# Redesigning a nanobody against phosphoglycerate mutase

Target, a bacterial 2,3-diphosphoglycerate-dependent phosphoglycerate mutase: MKIYLIRHGESQSNYDKKQGNNYFCGQLDVPLTEKGTRDAQFLQSYFDKHRVQQIYLSDLQRTRQTYNAIFDKDIPAETTALLRERSLGIFEGLHVEDVEQQSEYTHFFNDDNYREFRHSFTQKAPEGESYEDVLARVQHFFEQEVDKSLDSIAIVAHQVVIRCIFVYLGYETKAQVIDKKIENCKPYYVEL

Starting nanobody (VHH): EVQLVESGGGLVQAGGSLRLSCAASGRTSGIYWMGWFRQAPGKERTFVARIDWSSGITYYADSVKGRFTISRDNAKNTVYLQMNSLKPEDTAIYYCAAFAITESGSIKTYWGQGTQVTVSS

The target site combines helix residues Q12, D16, D98 and Q101 with loops carrying N21, Y23, L28 to P31, G89 to H95, Q102, E104, Y105 and E127. Numbering is sequential along each chain rather than by an antibody scheme.

All structures and outcomes here come from predicted complexes and their scored interfaces, not from experiment. Each round mutates the template, the best design so far. The first template is the starting nanobody, which has no reliable predicted pose.

## Round 1: W33H

The CDR1 mutation W33H underperforms the template in silico. Histidine replaces a broad indole with a smaller, more polar ring. Neither design docks convincingly, so contacts cannot explain the difference, and W33 stays.

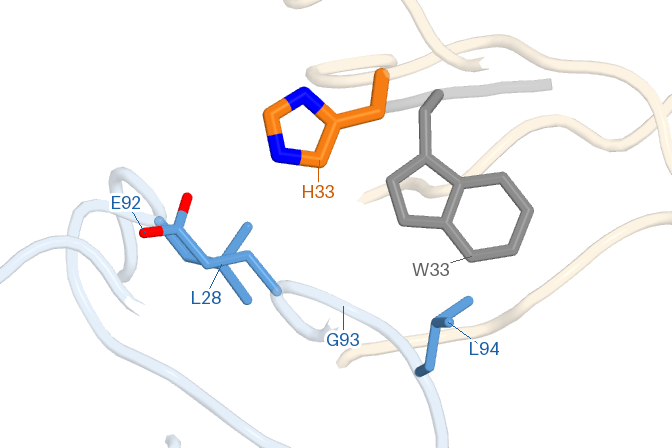
Binder mutation W33H with target L28, E92, G93 and L94, showing the old side chain in gray, the new one in orange and target residues in blue. Throughout, dashed lines are the polar contacts of just the one model drawn; the discussion ignores those that don't recur across predictions.

## Round 2: Y32T/W33V

Y32T/W33V ranks worse than the template. Adjacent CDR1 aromatics become short, branched residues with less surface to bury. There is still no dependable pose, and the mutations' effects cannot be separated. Both are discarded.

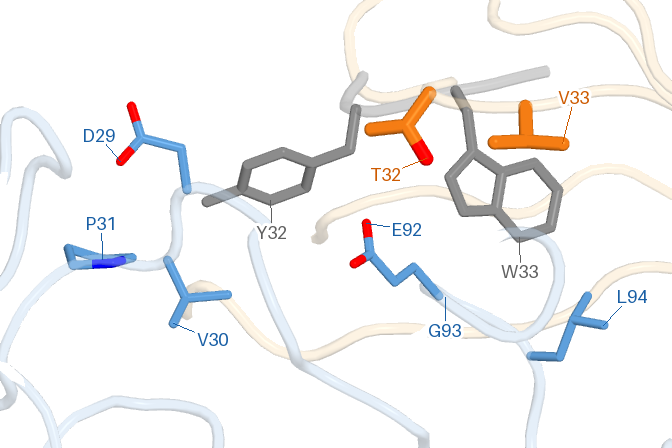
Binder mutations Y32T/W33V with target D29, V30, P31 and E92 to L94.

## Round 3: I107R

I107R, in CDR3, brings a large predicted gain and becomes the template. A well-defined pose appears, in which binder R107 packs against target Q12 and Y23, forms a salt bridge with D16, and hydrogen-bonds through its backbone to N21.

Arginine pairs a long stem suited to packing with a positive tip suited to a carboxylate. That combination plausibly helps settle the loop, although isoleucine offers no trustworthy pose for comparison.

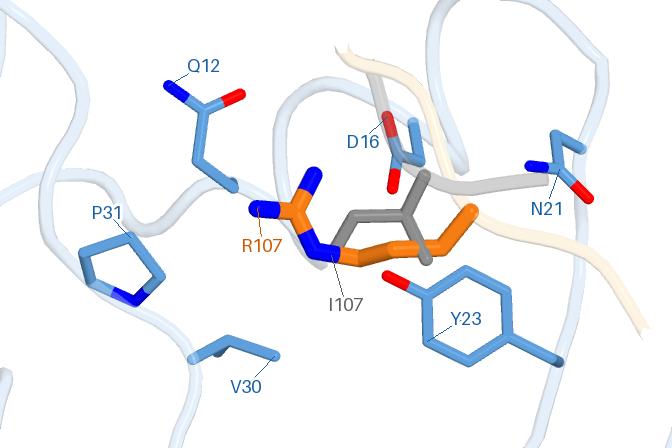
Binder mutation I107R with target Q12, D16, N21, Y23, V30 and P31.

## Round 4: Y59E

With Y59E in CDR2, the modelled interface deteriorates sharply. The template's Y59 rests against target G89, I90 and E127, whereas the variant cannot be placed reliably. Glutamate removes the flat ring and would bring negative charge near target E127, and either could be costly. Y59 is retained.

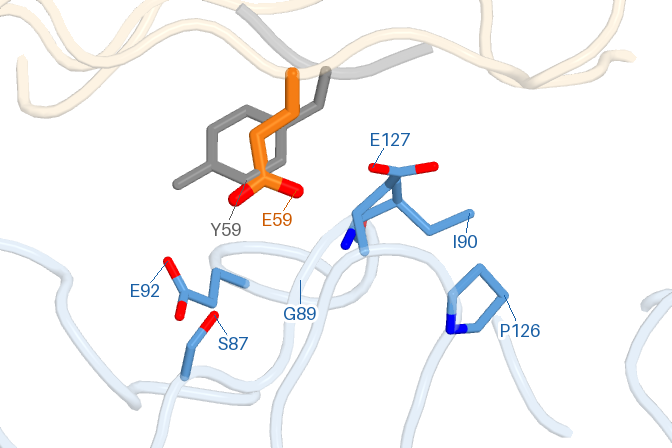
Binder mutation Y59E with target G89, I90, E92 and E127.

## Round 5: F99L

The CDR3 mutation F99L is far inferior by the score. Binder F99 nestles against target Y23, L28 and G93, and with leucine the pose becomes uncertain. Since both side chains are nonpolar, the likely requirement is the shape and reach of the phenyl ring. The template is unchanged.

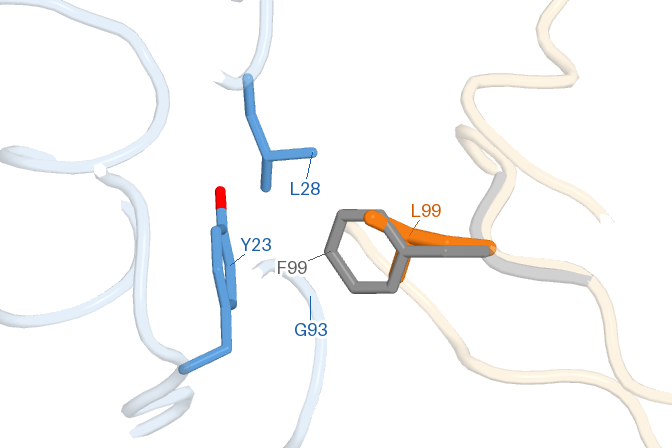
Binder mutation F99L, laid onto the template's pose, with target Y23, L28 and G93.

## Round 6: S106K

S106K, also in CDR3, produces a large predicted loss and is dropped. Binder S106 hydrogen-bonds to target D16 and N21, while lysine makes no consistent contact. A positive charge might seem a natural partner for D16, but the geometry appears to suit a short hydroxyl better than a long, flexible chain.

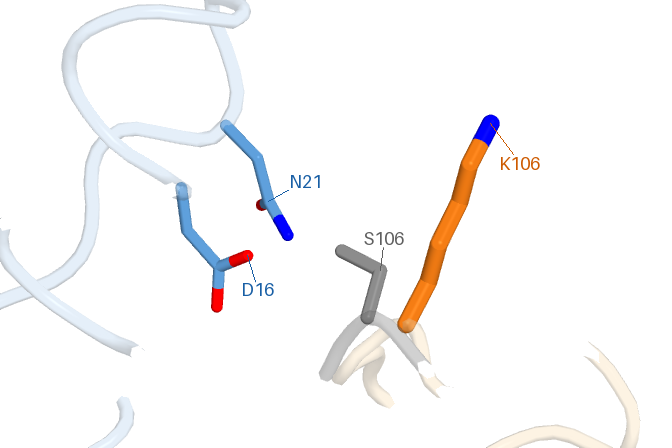
Binder mutation S106K with target D16 and N21.

## Round 7: R50K

R50K, in CDR2, outperforms the template in silico and is carried forward alongside R107. Binder R50 forms a salt bridge with target E92 and hydrogen-bonds to the backbone of G89 and E92. K50 gives up the salt bridge, bonds to the backbone of I90 and E92, and packs against I90.

Other binder residues adjust. Y32 gains packing on target L28, W33 moves its hydrogen bond from the backbone of E92 to that of G93, and F37 loses contact with L94. Binder D52 also no longer sits close to the like-charged E92. Lysine's compact tip may fit this loop better, and the predicted benefit may come partly from these shifts.

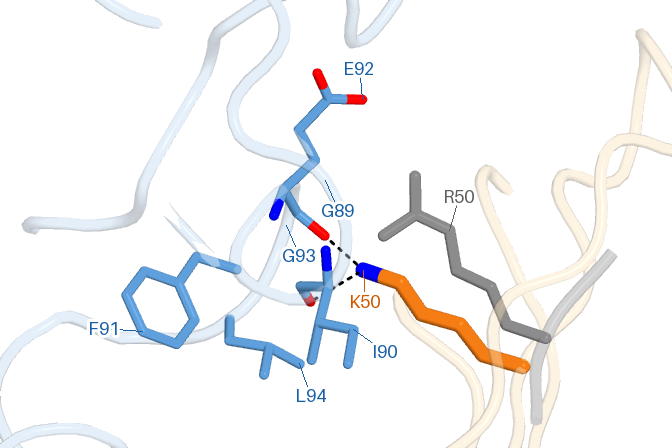
Binder mutation R50K with target G89 to L94.

## Round 8: F99W

F99W ranks far worse, so phenylalanine stays. In this template, binder F99 contacts target Y23, L28, G93 and H95, but the tryptophan variant has no credible pose. With both the smaller leucine and the larger tryptophan faring badly, the space appears closely matched to phenylalanine.

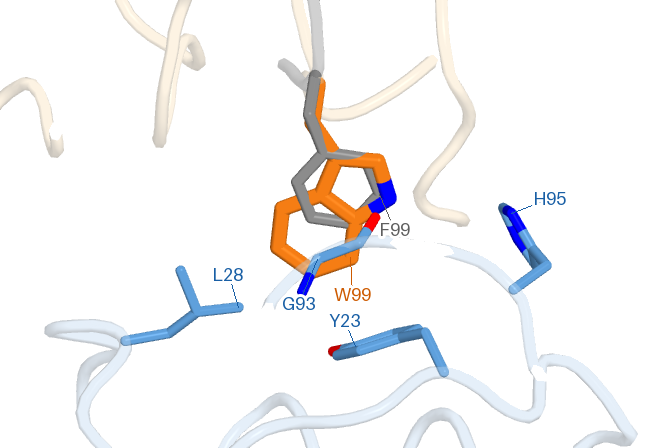
Binder mutation F99W with target Y23, L28, G93 and H95.

## Round 9: F99L/R107Y

The CDR3 pair F99L/R107Y underperforms heavily in silico and is set aside. The variant lacks a settled pose, having replaced both the phenyl ring beside target Y23 and L28 and the arginine paired with D16. F99L alone was damaging in an earlier template, so this result says little about tyrosine at 107.

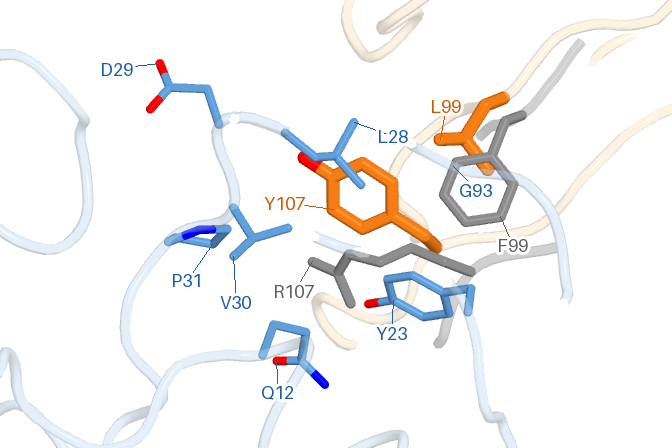
Binder mutations F99L/R107Y with target Q12, Y23, L28 to P31 and G93.

## Round 10: Y32E/Y59D

Y32E/Y59D gives a steep predicted loss, and both tyrosines stay. Binder Y32 packs on target L28 and V30, and Y59 on G89, I90 and E127. With acids in their place, docking becomes unreliable. Carboxylates are probably poor covers for these partly nonpolar patches, consistent with Y59E, though each mutation's share is unknown.

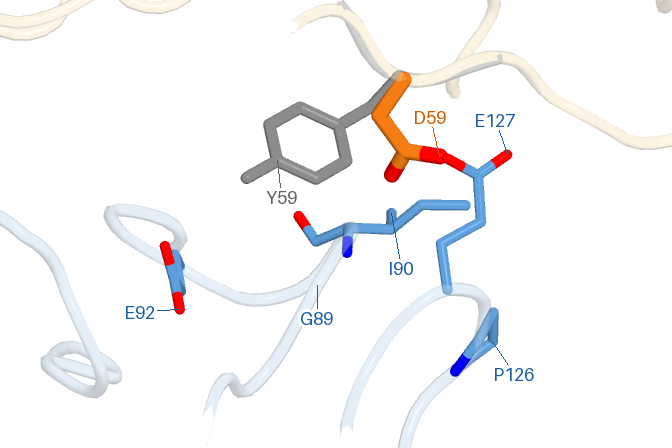
Binder mutation Y59D, laid onto the template's pose, with target G89, I90, E92 and E127.

## Round 11: Y32F/Y59F

By the score, Y32F/Y59F is far inferior to the template and is not kept. Yet binder F32 still meets target L28 and V30, and F59 still meets G89, I90 and E127, so the contacts do not explain the drop. Only the hydroxyls are removed, suggesting that at least one matters, but not which.

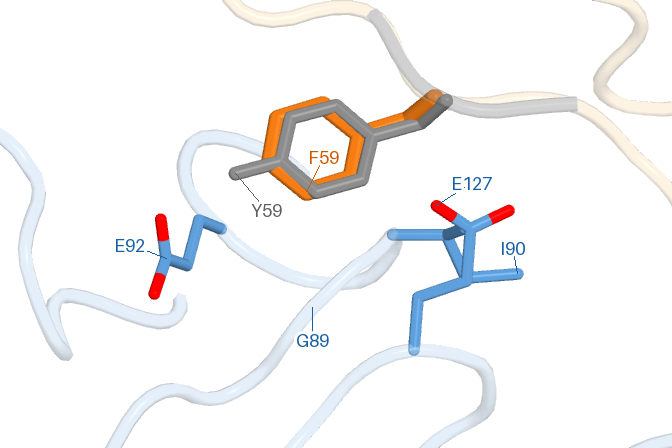
Binder mutation Y59F with target G89, I90, E92 and E127.

## Round 12: S106R/T109D

The modelled interface deteriorates greatly with S106R/T109D in CDR3. Binder R106 only grazes target Q12, forfeiting serine's hydrogen bonds to D16 and N21. D109 hydrogen-bonds to target H95, which threonine only brushes.

Elsewhere, binder Y32 gains contact with target D29 and F47 with L94, while W33 loses its hydrogen bond to G93 and E44 its bonds to target S103. The resemblance to S106K casts suspicion on the long side chain at 106, but D109 is not tested alone. Neither mutation is kept.

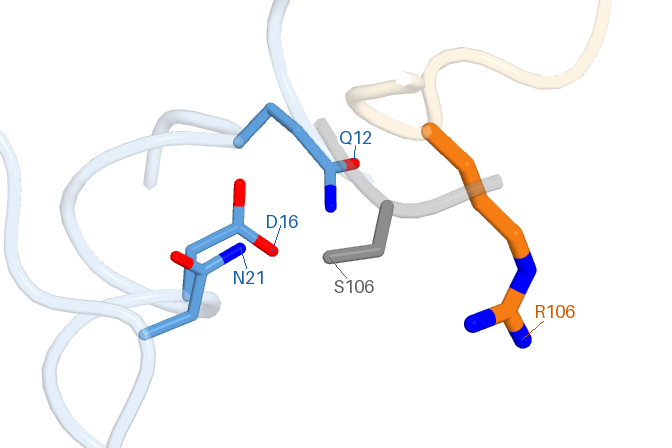
Binder mutation S106R with target Q12, D16 and N21.

## Round 13: G105Q/T109F

G105Q/T109F, another CDR3 pair, ranks much worse and is discarded. In the template, binder G105 lightly touches target Q12, and T109 skims G93 and H95. Enlarging both leaves no convincing pose. Crowding or the loss of glycine's backbone freedom could be responsible, but such faint contacts do not decide the matter.

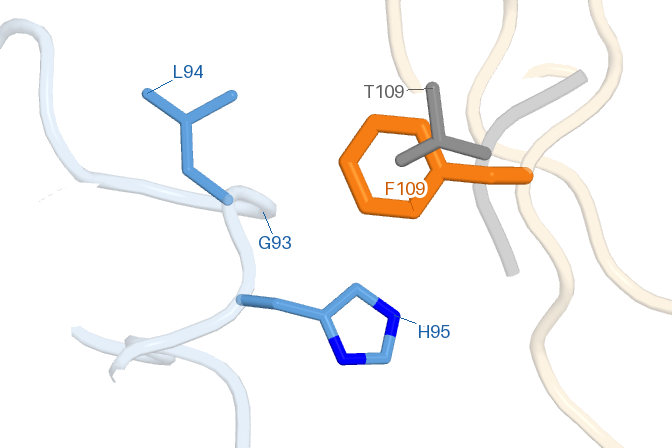
Binder mutation T109F with target G93, L94 and H95.

## Round 14: Y32H/Y59V

A large predicted loss follows Y32H/Y59V, leaving the template in place. Histidine offers a smaller ring to target L28 and V30, valine has less reach toward G89, I90 and E127, and the pose is no longer dependable. Neither mutation adds an acid, so charge repulsion is unlikely to explain every loss at these positions.

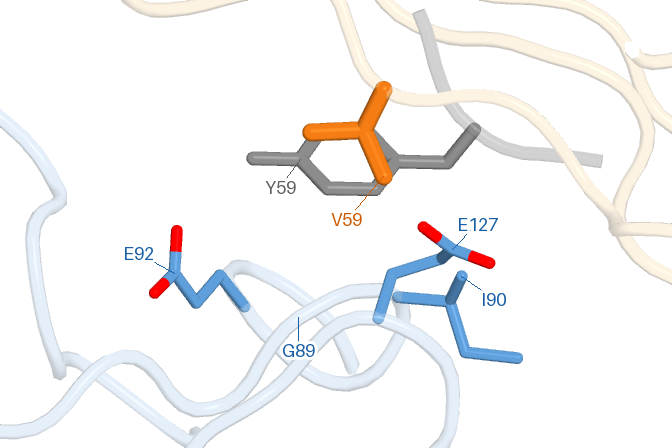
Binder mutation Y59V with target G89, I90, E92 and E127.

## Round 15: W33T/S106N

W33T/S106N underperforms by a wide margin in silico and is dropped. Binder W33 packs against target G93 and L94 and hydrogen-bonds to the G93 backbone, while S106 bonds to D16 and N21. The variant has no well-defined pose. Threonine lacks the indole's span and asparagine changes the hydrogen-bond geometry, so either could contribute.

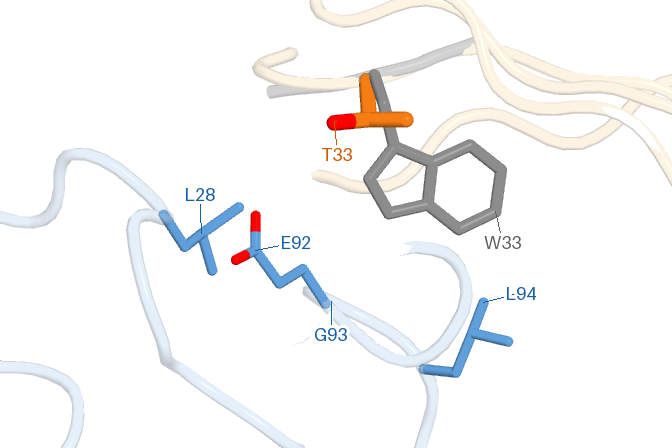
Binder mutation W33T, laid onto the template's pose, with target L28 and E92 to L94.

## Round 16: S55D/R107L

S55D/R107L is superior by the score and becomes the template. Binder position 55, in CDR2, makes no lasting target contact as either serine or aspartate. L107 loses the salt bridge but keeps the packing on target Q12 and Y23, adds V30, and hydrogen-bonds through its backbone to D16 as well as N21.

Binder Y32 gains packing and a hydrogen bond at target D29, and F37 regains L94. Binder S106 loses its bond to N21, and E44 its bonds to target S103.

The contacts suggest that leucine's fit compensates for the lost charge, although S55D may contribute indirectly. The starting design has the equally nonpolar isoleucine here, so side-chain shape or the other mutations probably matter too.

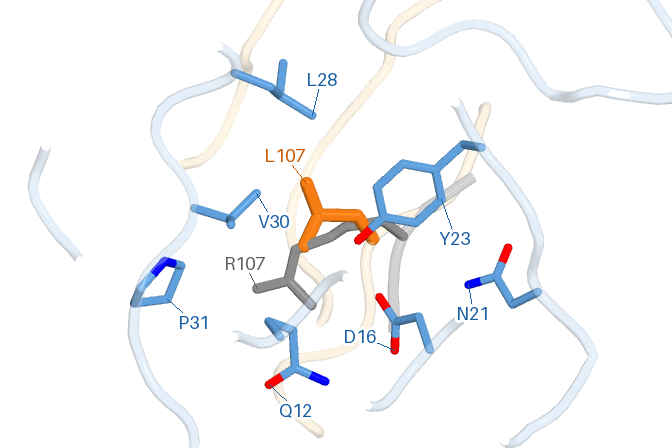
Binder mutation R107L with target Q12, D16, N21, Y23 and V30.

## The resulting design

The best design overall is R50K/S55D/I107L, reached by way of R107. It ranks far better than the start and has a confidently predicted interface.

Final nanobody: EVQLVESGGGLVQAGGSLRLSCAASGRTSGIYWMGWFRQAPGKERTFVAKIDWSDGITYYADSVKGRFTISRDNAKNTVYLQMNSLKPEDTAIYYCAAFAITESGSLKTYWGQGTQVTVSS

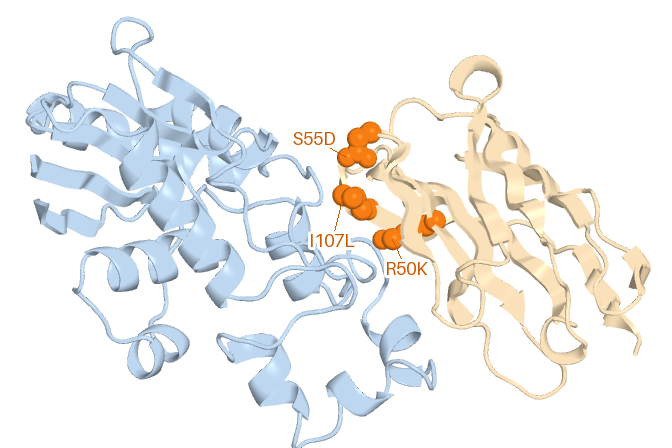
The final complex, with the target in pale blue, the binder in pale orange and side chains that differ from the start as orange spheres.

## What this target wants from a binder

In CDR3, the predictions favor phenylalanine at 99 against target Y23, L28 and G93, and a small serine at 106 beside D16. Position 107 should pack on target Q12 and Y23 while its backbone bonds to N21. Arginine serves, and leucine accompanied by D55 ranks better still.

In CDR1 and CDR2, they favor Y32 over target L28 to V30, W33 against G93 and L94, K50 at the backbone of I90 and E92, and Y59 across G89, I90 and E127. The evidence for Y32 comes only from paired mutations.

Untested framework residues complete the modelled interface: binder F37 and F47 cover target L94, E44 and T46 meet Q101 and Q102, and K65 forms a salt bridge with E127.

The predictions argue against resizing F99, shrinking W33, placing an acid at 59, replacing both tyrosines, putting a long basic residue at 106, or enlarging 105 and 109 together. Despite the site's acidic residues, close packing and backbone hydrogen bonds appear to count for more than keeping every salt bridge.